# Side-chain changes in a minibinder against a Paenibacillus FeS cluster biogenesis domain-containing protein

Target sequence: MDIQLQLDPLSVERLASALSAQPGVFKLFYDTEGCGCNGVIVILVVTAPDATDILIQSEPYPFLVDRQQEQQFDSRMRLEADPNYPSFKLSSDAGLFSSNIRLKDVRVCNTD

Starting binder sequence: SEREAERLMERFLRERGFSAREVRELFRSGRRLREVLEAFDREYRRRFGRPISVNEFLRLLMRFIQRNAQ

Modelled complex:
């Protein structure tokens, strides 16, 4: 399945800020472990993609999805930033995936 | 081997006129990054007999930036 992710203008601005001085790649990820994230979907910023990551169609920034999670997503999705909170909404024509997605920068694990 | 893959990426990028700055700009354009991945994967498959993973592809690009940032 070839996934397309559309970014609204505010999402582009928020994501640009996250890439400030250091290169990184965004990853759309179902987090079922650890951190106790309130939502099951997060946007990670990584420098070392996992071996199972794939690139999806997104502009202007590339996004990764783990191919083991590919069936959790739709072929066409939209990402919209919340103007009042540091969160995002992910949806498709079929409905809402989450309205409380947070950006999580994991680039501090440079060796892994 | 990693050194062979690094040489292949360097040759590929130089043949297409990419500077370190232009490679960094690929991370700001998903369409261009995917196009470069697909083009490089064709050469990678030819050399190594298997497709390149996104992980390996991105590591090679980052190494190119590091070596050519001087």
């Amino acid at each position: 399945m070839d996934i397309q992710l559309q970014l609204d203008p505010l999402s582009v601005e928020r994501l640009a800020s996250a890439l400030s001085a250091q290169p990184g790649v965004f990853k759309l990820f179902y987090d079922t472990e650890g951190c106790g994230c309130n939502g099951v979907i997060v946007i990670l910023v990584v420098t070392a993609p996992d071996a199972t990551d794939i690139l999806i169609q997104s502009e202007p920034y590339p996004f990764l999805v783990d191919r083991q999670q590919e069936q959790q997503f739709d072929s066409r999705m939209r990402l919209e930033a919340d103007p009042n909170y540091p969160s995002f909404k992910l949806s498709s024509d079929a409905g809402l995936f989450s309205s409380n997605i947070r950006l999580k920068d994991v680039r501090v694990c440079n060796t892994d | 081997s990693e050194r062979e893959a690094e040489r292949l990426m360097e040759r590929f990028l130089r043949e297409r006129g990419f500077s370190a700055r232009e490679v960094r700009e690929l991370f700001r354009s998903g369409r261009r990054l995917r196009e470069v991945l697909e083009a490089f994967d064709r050469e990678y498959r030819r050399r190594f007999g298997r497709p390149i993973s996104v992980n390996e592809f991105l590591r090679l690009l980052m190494r190119f930036i590091q070596r050519n940032a001087q």

The target was all or part of an FeS cluster biogenesis domain-containing protein from Paenibacillus. Its site consisted mainly of loops and strands, with nonpolar side chains (V25, P49, L55, P62) alongside acidic ones (D50, D53, E59). The 70-residue binder initially met the target's Q57–P62 loop through positions 27–34, spanning helices 2 and 3, while helix 4 lay against target V25, L55 and the T47–A51 loop.

All structures and binding effects were computed rather than measured. Each round changed the best binder so far, termed the incumbent, and compared the variant with it.

## Round 1: positions 33 and 54

Predicted affinity after changing L to Y at position 33 and V to R at position 54 turned out lower. Binder L33 in helix 3 had rested on target L55 and P62, and binder V54 in helix 4 on target L55. The variant could not be placed reliably. Larger, more polar side chains may have suited this nonpolar patch poorly, but the round did not separate the two changes. The starting design remained the incumbent.

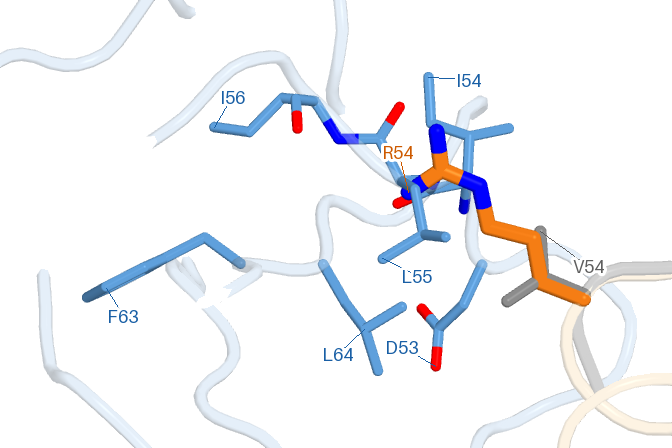
V to R at position 54, overlaid on the incumbent's pose near target I54, L55 and L64, with the old side chain gray, the new one orange and target residues blue. Dashes in these pictures mark polar contacts in a single prediction; a bond that most other predictions lack is treated as absent in the text.

## Round 2: position 55

The computed verdict on N to A at position 55 was greatly improved binding. In helix 4, binder N55 had hydrogen-bonded to the backbone of target P49 and touched P49, D50 and A51. Alanine kept only the packing against P49, and binder M62 gained contact with target P23. Asparagine must shed water to enter an interface, and its hydrogen bond may not have repaid that cost. A methyl group may also have fitted more easily against the loop. The variant became the incumbent.

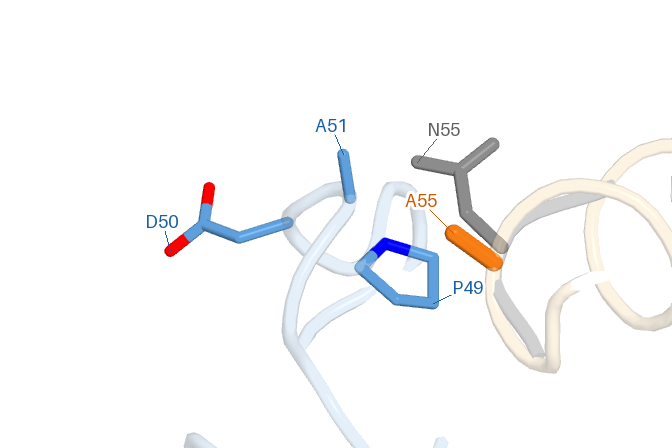
N to A at position 55, beside target P49, D50 and A51.

## Round 3: positions 28 and 29

R to V at position 28 with S to V at position 29 was annotated as affinity-reducing in the prediction. Binder R28 in helix 2 had reached target L19 and Y61 and hydrogen-bonded to the S20 backbone, whereas valine reached only Y61. Binder loop position 29 kept its main-chain bond to target P60, but binder M62 lost target P23. The shorter reach at position 28 was a plausible cause, and neither change was kept.

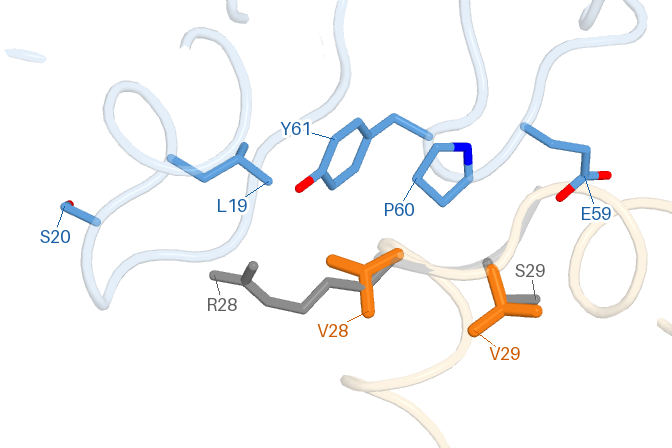
R to V at position 28 and S to V at position 29, with target L19, S20, P60 and Y61.

## Round 4: positions 2 and 31

The variant with E to L at position 2 and R to E at position 31 was compared with the incumbent, and its modelled binding was judged worse. Position 2 in helix 1 had no stable target contact in either form. Position 31 in helix 3 kept its backbone hydrogen bond to target E59 but now placed a negative charge beside it, suggesting repulsion. Binder R59 gained a bond to the target P49 backbone, while binder R28 and M62 lost target S20 and P23, respectively. The incumbent stood.

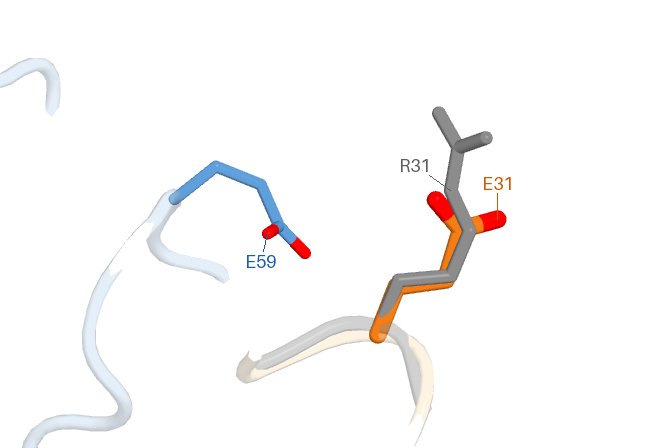
R to E at position 31, next to target E59.

## Round 5: positions 34 and 58

R to N at position 34 with L to M at position 58 was a large predicted loss for binding. Binder R34 in helix 3 had formed a salt bridge with target E59 and a hydrogen bond to the I56 backbone. Asparagine merely rested against target L55. In helix 4, methionine extended the contacts of position 58 from target P49 to V25 and L55 as well. That added packing apparently could not offset the lost polar interactions, and the pair was dropped.

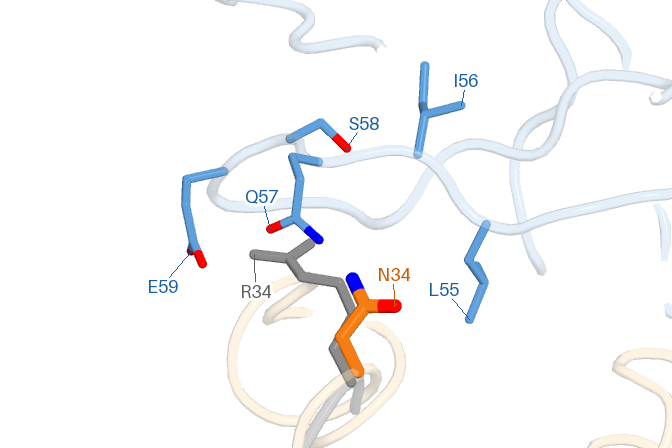
R to N at position 34, with target L55, I56 and E59.

## Round 6: positions 28 and 31

Against the incumbent, R to M at position 28 with R to L at position 31 likely lost on predicted binding. Methionine preserved the contacts with target L19 and Y61 but could not donate a hydrogen bond to S20. Binder L31 kept the backbone bond to target E59, and binder M62 lost target P23. Either the missing hydrogen bond or the removal of positive charge near an acidic site could have contributed. Both arginines were retained.

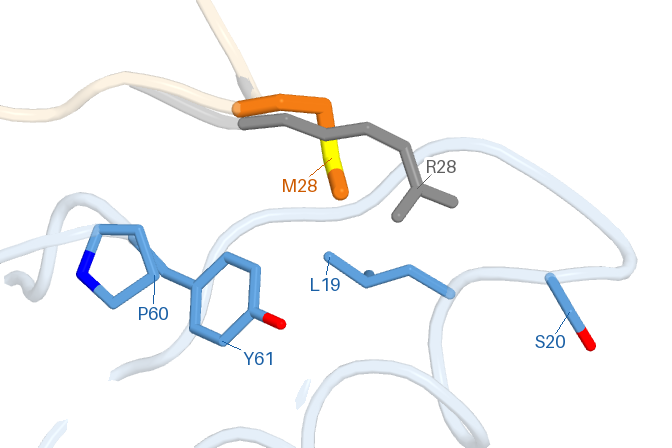
R to M at position 28, with target L19, S20 and Y61.

## Round 7: position 54

Computed affinity following V to R at position 54 turned out far lower. The valine had sat against target I54 and L55, and the arginine variant had no dependable bound arrangement. Made alone, this change suggested that a long, charged side chain could not be accommodated on that nonpolar strand, which could also account for round 1. Valine stayed.

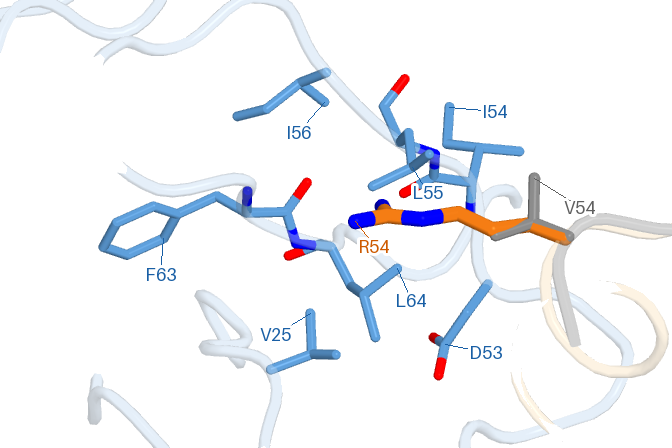
V to R at position 54, superimposed on the incumbent's pose near target V25, I54 and L55.

## Round 8: positions 28 and 34

The verdict on R to Y at position 28 with R to H at position 34 was sharply reduced binding in the model. Tyrosine retained target L19 and Y61 but lost the bond to S20. Histidine touched target L55 and kept the bond to the I56 backbone, but formed no salt bridge with E59. As in round 5, a large loss accompanied removal of that bridge, although neither round isolated it. The incumbent was unchanged.

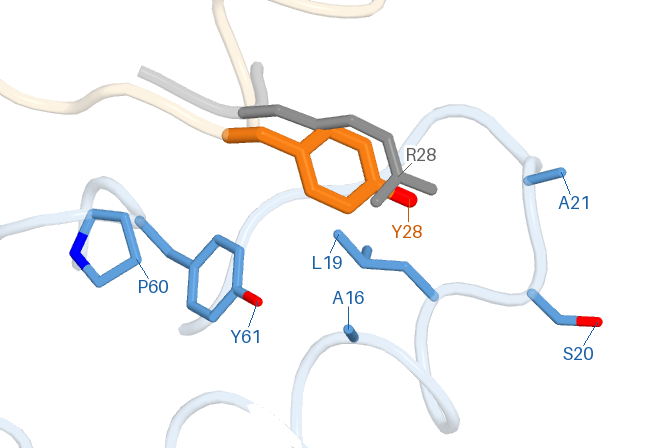
R to Y at position 28, among target L19, S20 and Y61.

## Round 9: positions 24 and 58

The predicted annotation for R to L at position 24 with L to F at position 58 was affinity-enhancing. Position 24 in helix 2 made no persistent target contact before or after. Binder L58 had touched target P49, and phenylalanine reached V25 too. Binder R34 gained target L55 and binder V54 gained target P49, while binder F27 lost target V25. The aromatic ring probably covered this nonpolar surface better, although a contribution from position 24 could not be excluded. Both changes were carried forward.

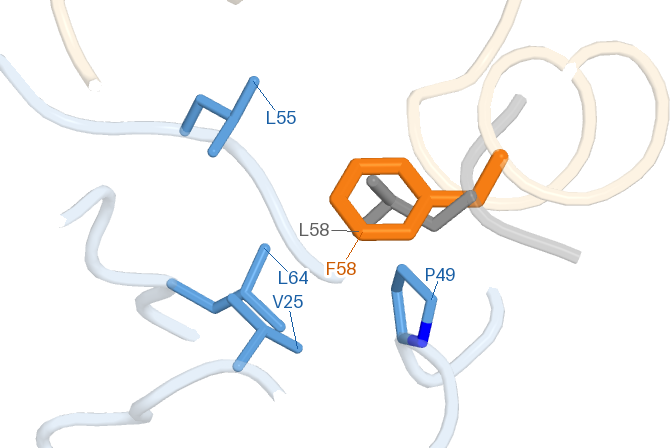
L to F at position 58, with target V25, P49, L55 and L64.

## Round 10: positions 1 and 55

Set against the incumbent, the variant with S to D at position 1 and A to N at position 55 was predicted to bind worse. The binder's first residue had no lasting target contact either way. Binder A55 had only grazed target P49, D50 and A51, whereas asparagine bonded to the P49 backbone and lay against D50 and A51. The result agreed with round 2, where more contact at this position had not meant better predicted binding. Neither change was adopted.

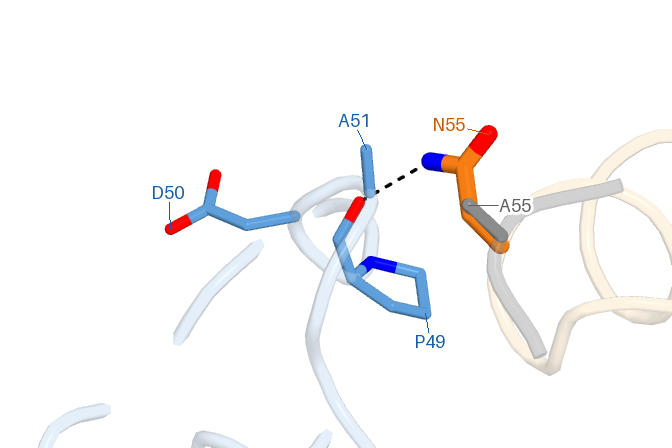
A to N at position 55, facing target P49, D50 and A51.

## Round 11: positions 54 and 58

V to Y at position 54 with F to L at position 58 was a large loss for modelled binding. Binder V54 had contacted target P49, D53 and I54, and binder F58 had covered target V25 and P49. The variant's placement was too uncertain to assign contacts. Because earlier designs had docked with leucine at position 58, the bulky tyrosine at position 54 was the likelier cause. The incumbent was kept.

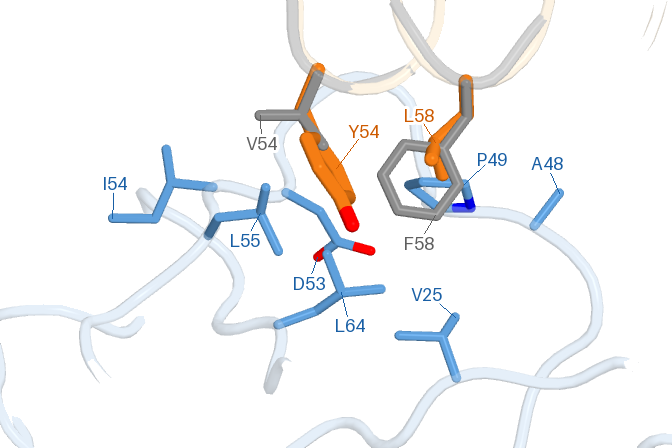
V to Y at position 54 and F to L at position 58, overlaid on the incumbent's pose near target V25, P49, D53 and I54.

## Round 12: positions 9 and 54

M to L at position 9 with V to R at position 54 was expected to lose to the incumbent on binding by a wide margin. Binder M9 in helix 1 had made no consistent target contact, while binder V54 had met target P49, D53 and I54. Again no trustworthy complex emerged. Given round 7, the arginine probably sufficed to explain the result, and both changes were discarded.

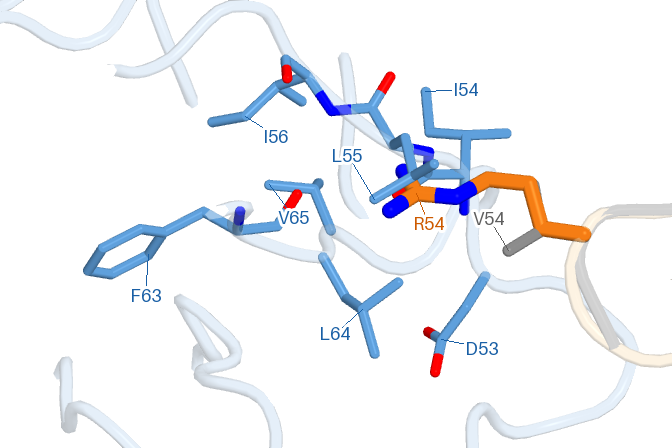
V to R at position 54, placed on the incumbent's pose beside target D53, I54 and L55.

## Round 13: positions 27 and 58

Predicted affinity following F to L at position 27 and F to Y at position 58 turned out higher. Position 27 in helix 2 only brushed target P62 with either side chain. The ring at position 58 kept target P49 and exchanged V25 for A48. Tyrosine may have suited the loop's edge by preserving ring packing against proline while adding a polar tip, but no new hydrogen bond appeared, and the contacts did not establish which change helped. The variant became the incumbent.

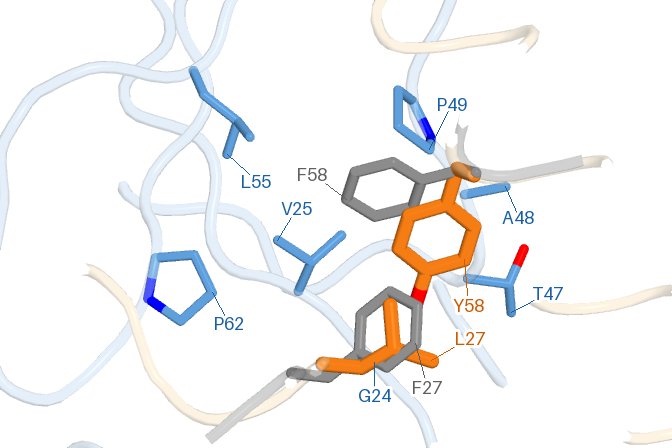
F to Y at position 58 and F to L at position 27, with target V25, A48, P49 and P62.

## Round 14: position 58

The computed verdict on Y to E at position 58 was greatly reduced binding. The tyrosine had lain against target A48 and P49, and the glutamate variant could not be positioned with confidence. The likely reasons were the loss of ring packing and the introduction of negative charge at an already acidic site. Tyrosine was retained.

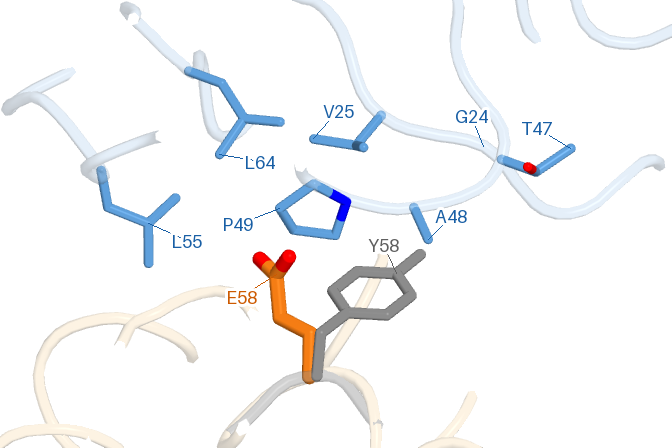
Y to E at position 58, superimposed on the incumbent's pose near target V25, A48 and P49.

## Round 15: position 30

G to S at position 30 was annotated as roughly affinity-neutral in the model. Both residues, at the start of helix 3, made a main-chain hydrogen bond with target P60. Serine added a bond to the target S58 backbone and contact with Y61 and P62, but binder R34 lost its packing against target L55 and its bond to I56. These gains and losses may have cancelled, and glycine stayed.

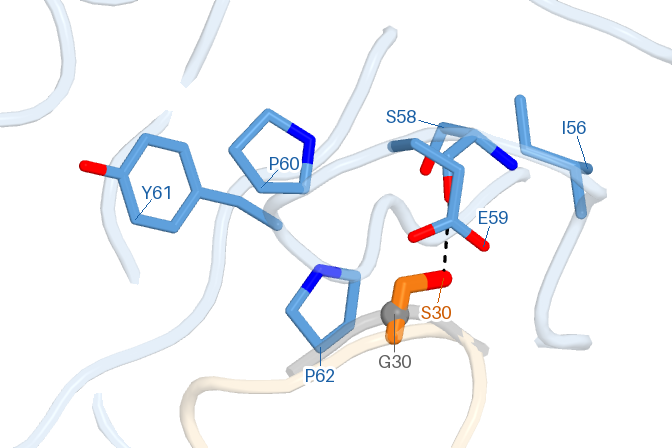
G to S at position 30, with target S58, P60, Y61 and P62.

## Round 16: positions 54 and 55

The variant with V to I at position 54 and A to I at position 55 was assessed against the incumbent, and its predicted binding was judged worse. Position 54 kept target P49 and L55 but traded target I54 for D53. Position 55 spread from target P49 onto D50 and A51, and binder R34 lost its bond to the target I56 backbone. Even nonpolar bulk may have shifted the binder from its preferred seating. Neither change was kept.

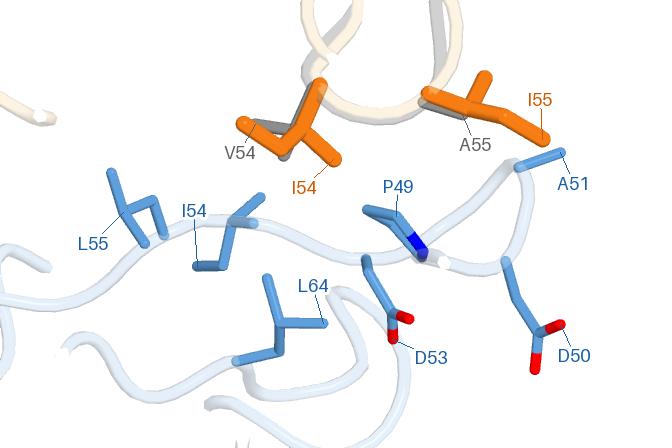
V to I at position 54 and A to I at position 55, with target P49, D50, A51, D53 and L55.

## The final design and the target's preferences

The best design was the round 13 variant: SEREAERLMERFLRERGFSAREVLELLRSGRRLREVLEAFDREYRRRFGRPISVAEFYRLLMRFIQRNAQ

It carried R to L at position 24, F to L at position 27, N to A at position 55 and L to Y at position 58. Its predicted binding was far better than that of the starting design, and its interface was modelled with confidence.

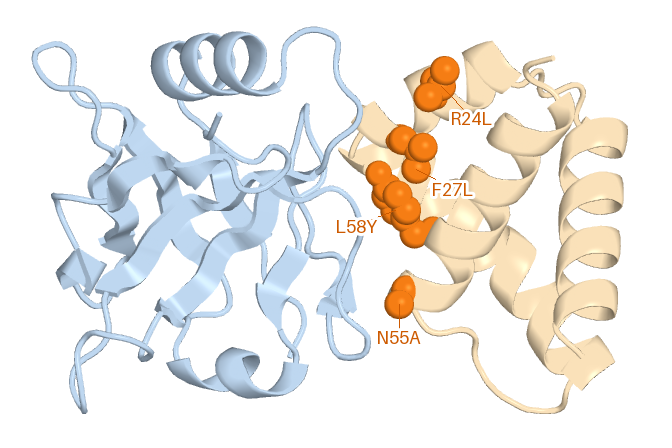
The final complex, with the target pale blue, the binder pale orange and side chains that differ from the start as orange spheres.

On binder helix 4, the predictions favored compact nonpolar residues next to an aromatic ring: valine at position 54 against target P49, I54 and L55, alanine at position 55 against target P49, and tyrosine at position 58 against target A48 and P49. Single changes argued against arginine at position 54, asparagine at 55 and glutamate at 58. Paired changes also suggested avoiding extra bulk at positions 54 and 55.

On binder helices 2 and 3, the predictions favored keeping the arginines, although this evidence came from paired changes. Binder R34 bridged to target E59 and bonded to the I56 and S58 backbone, while binder R28 reached target L19 and the S20 backbone. Binder G30 and R31 used their own backbones to hold target P60 and E59, respectively, and binder L33 supplied nonpolar packing against target L55 and P62. Serine was tolerated at position 30, whereas variants that placed an acid near target E59 or gave up the arginines' polar contacts were disfavored.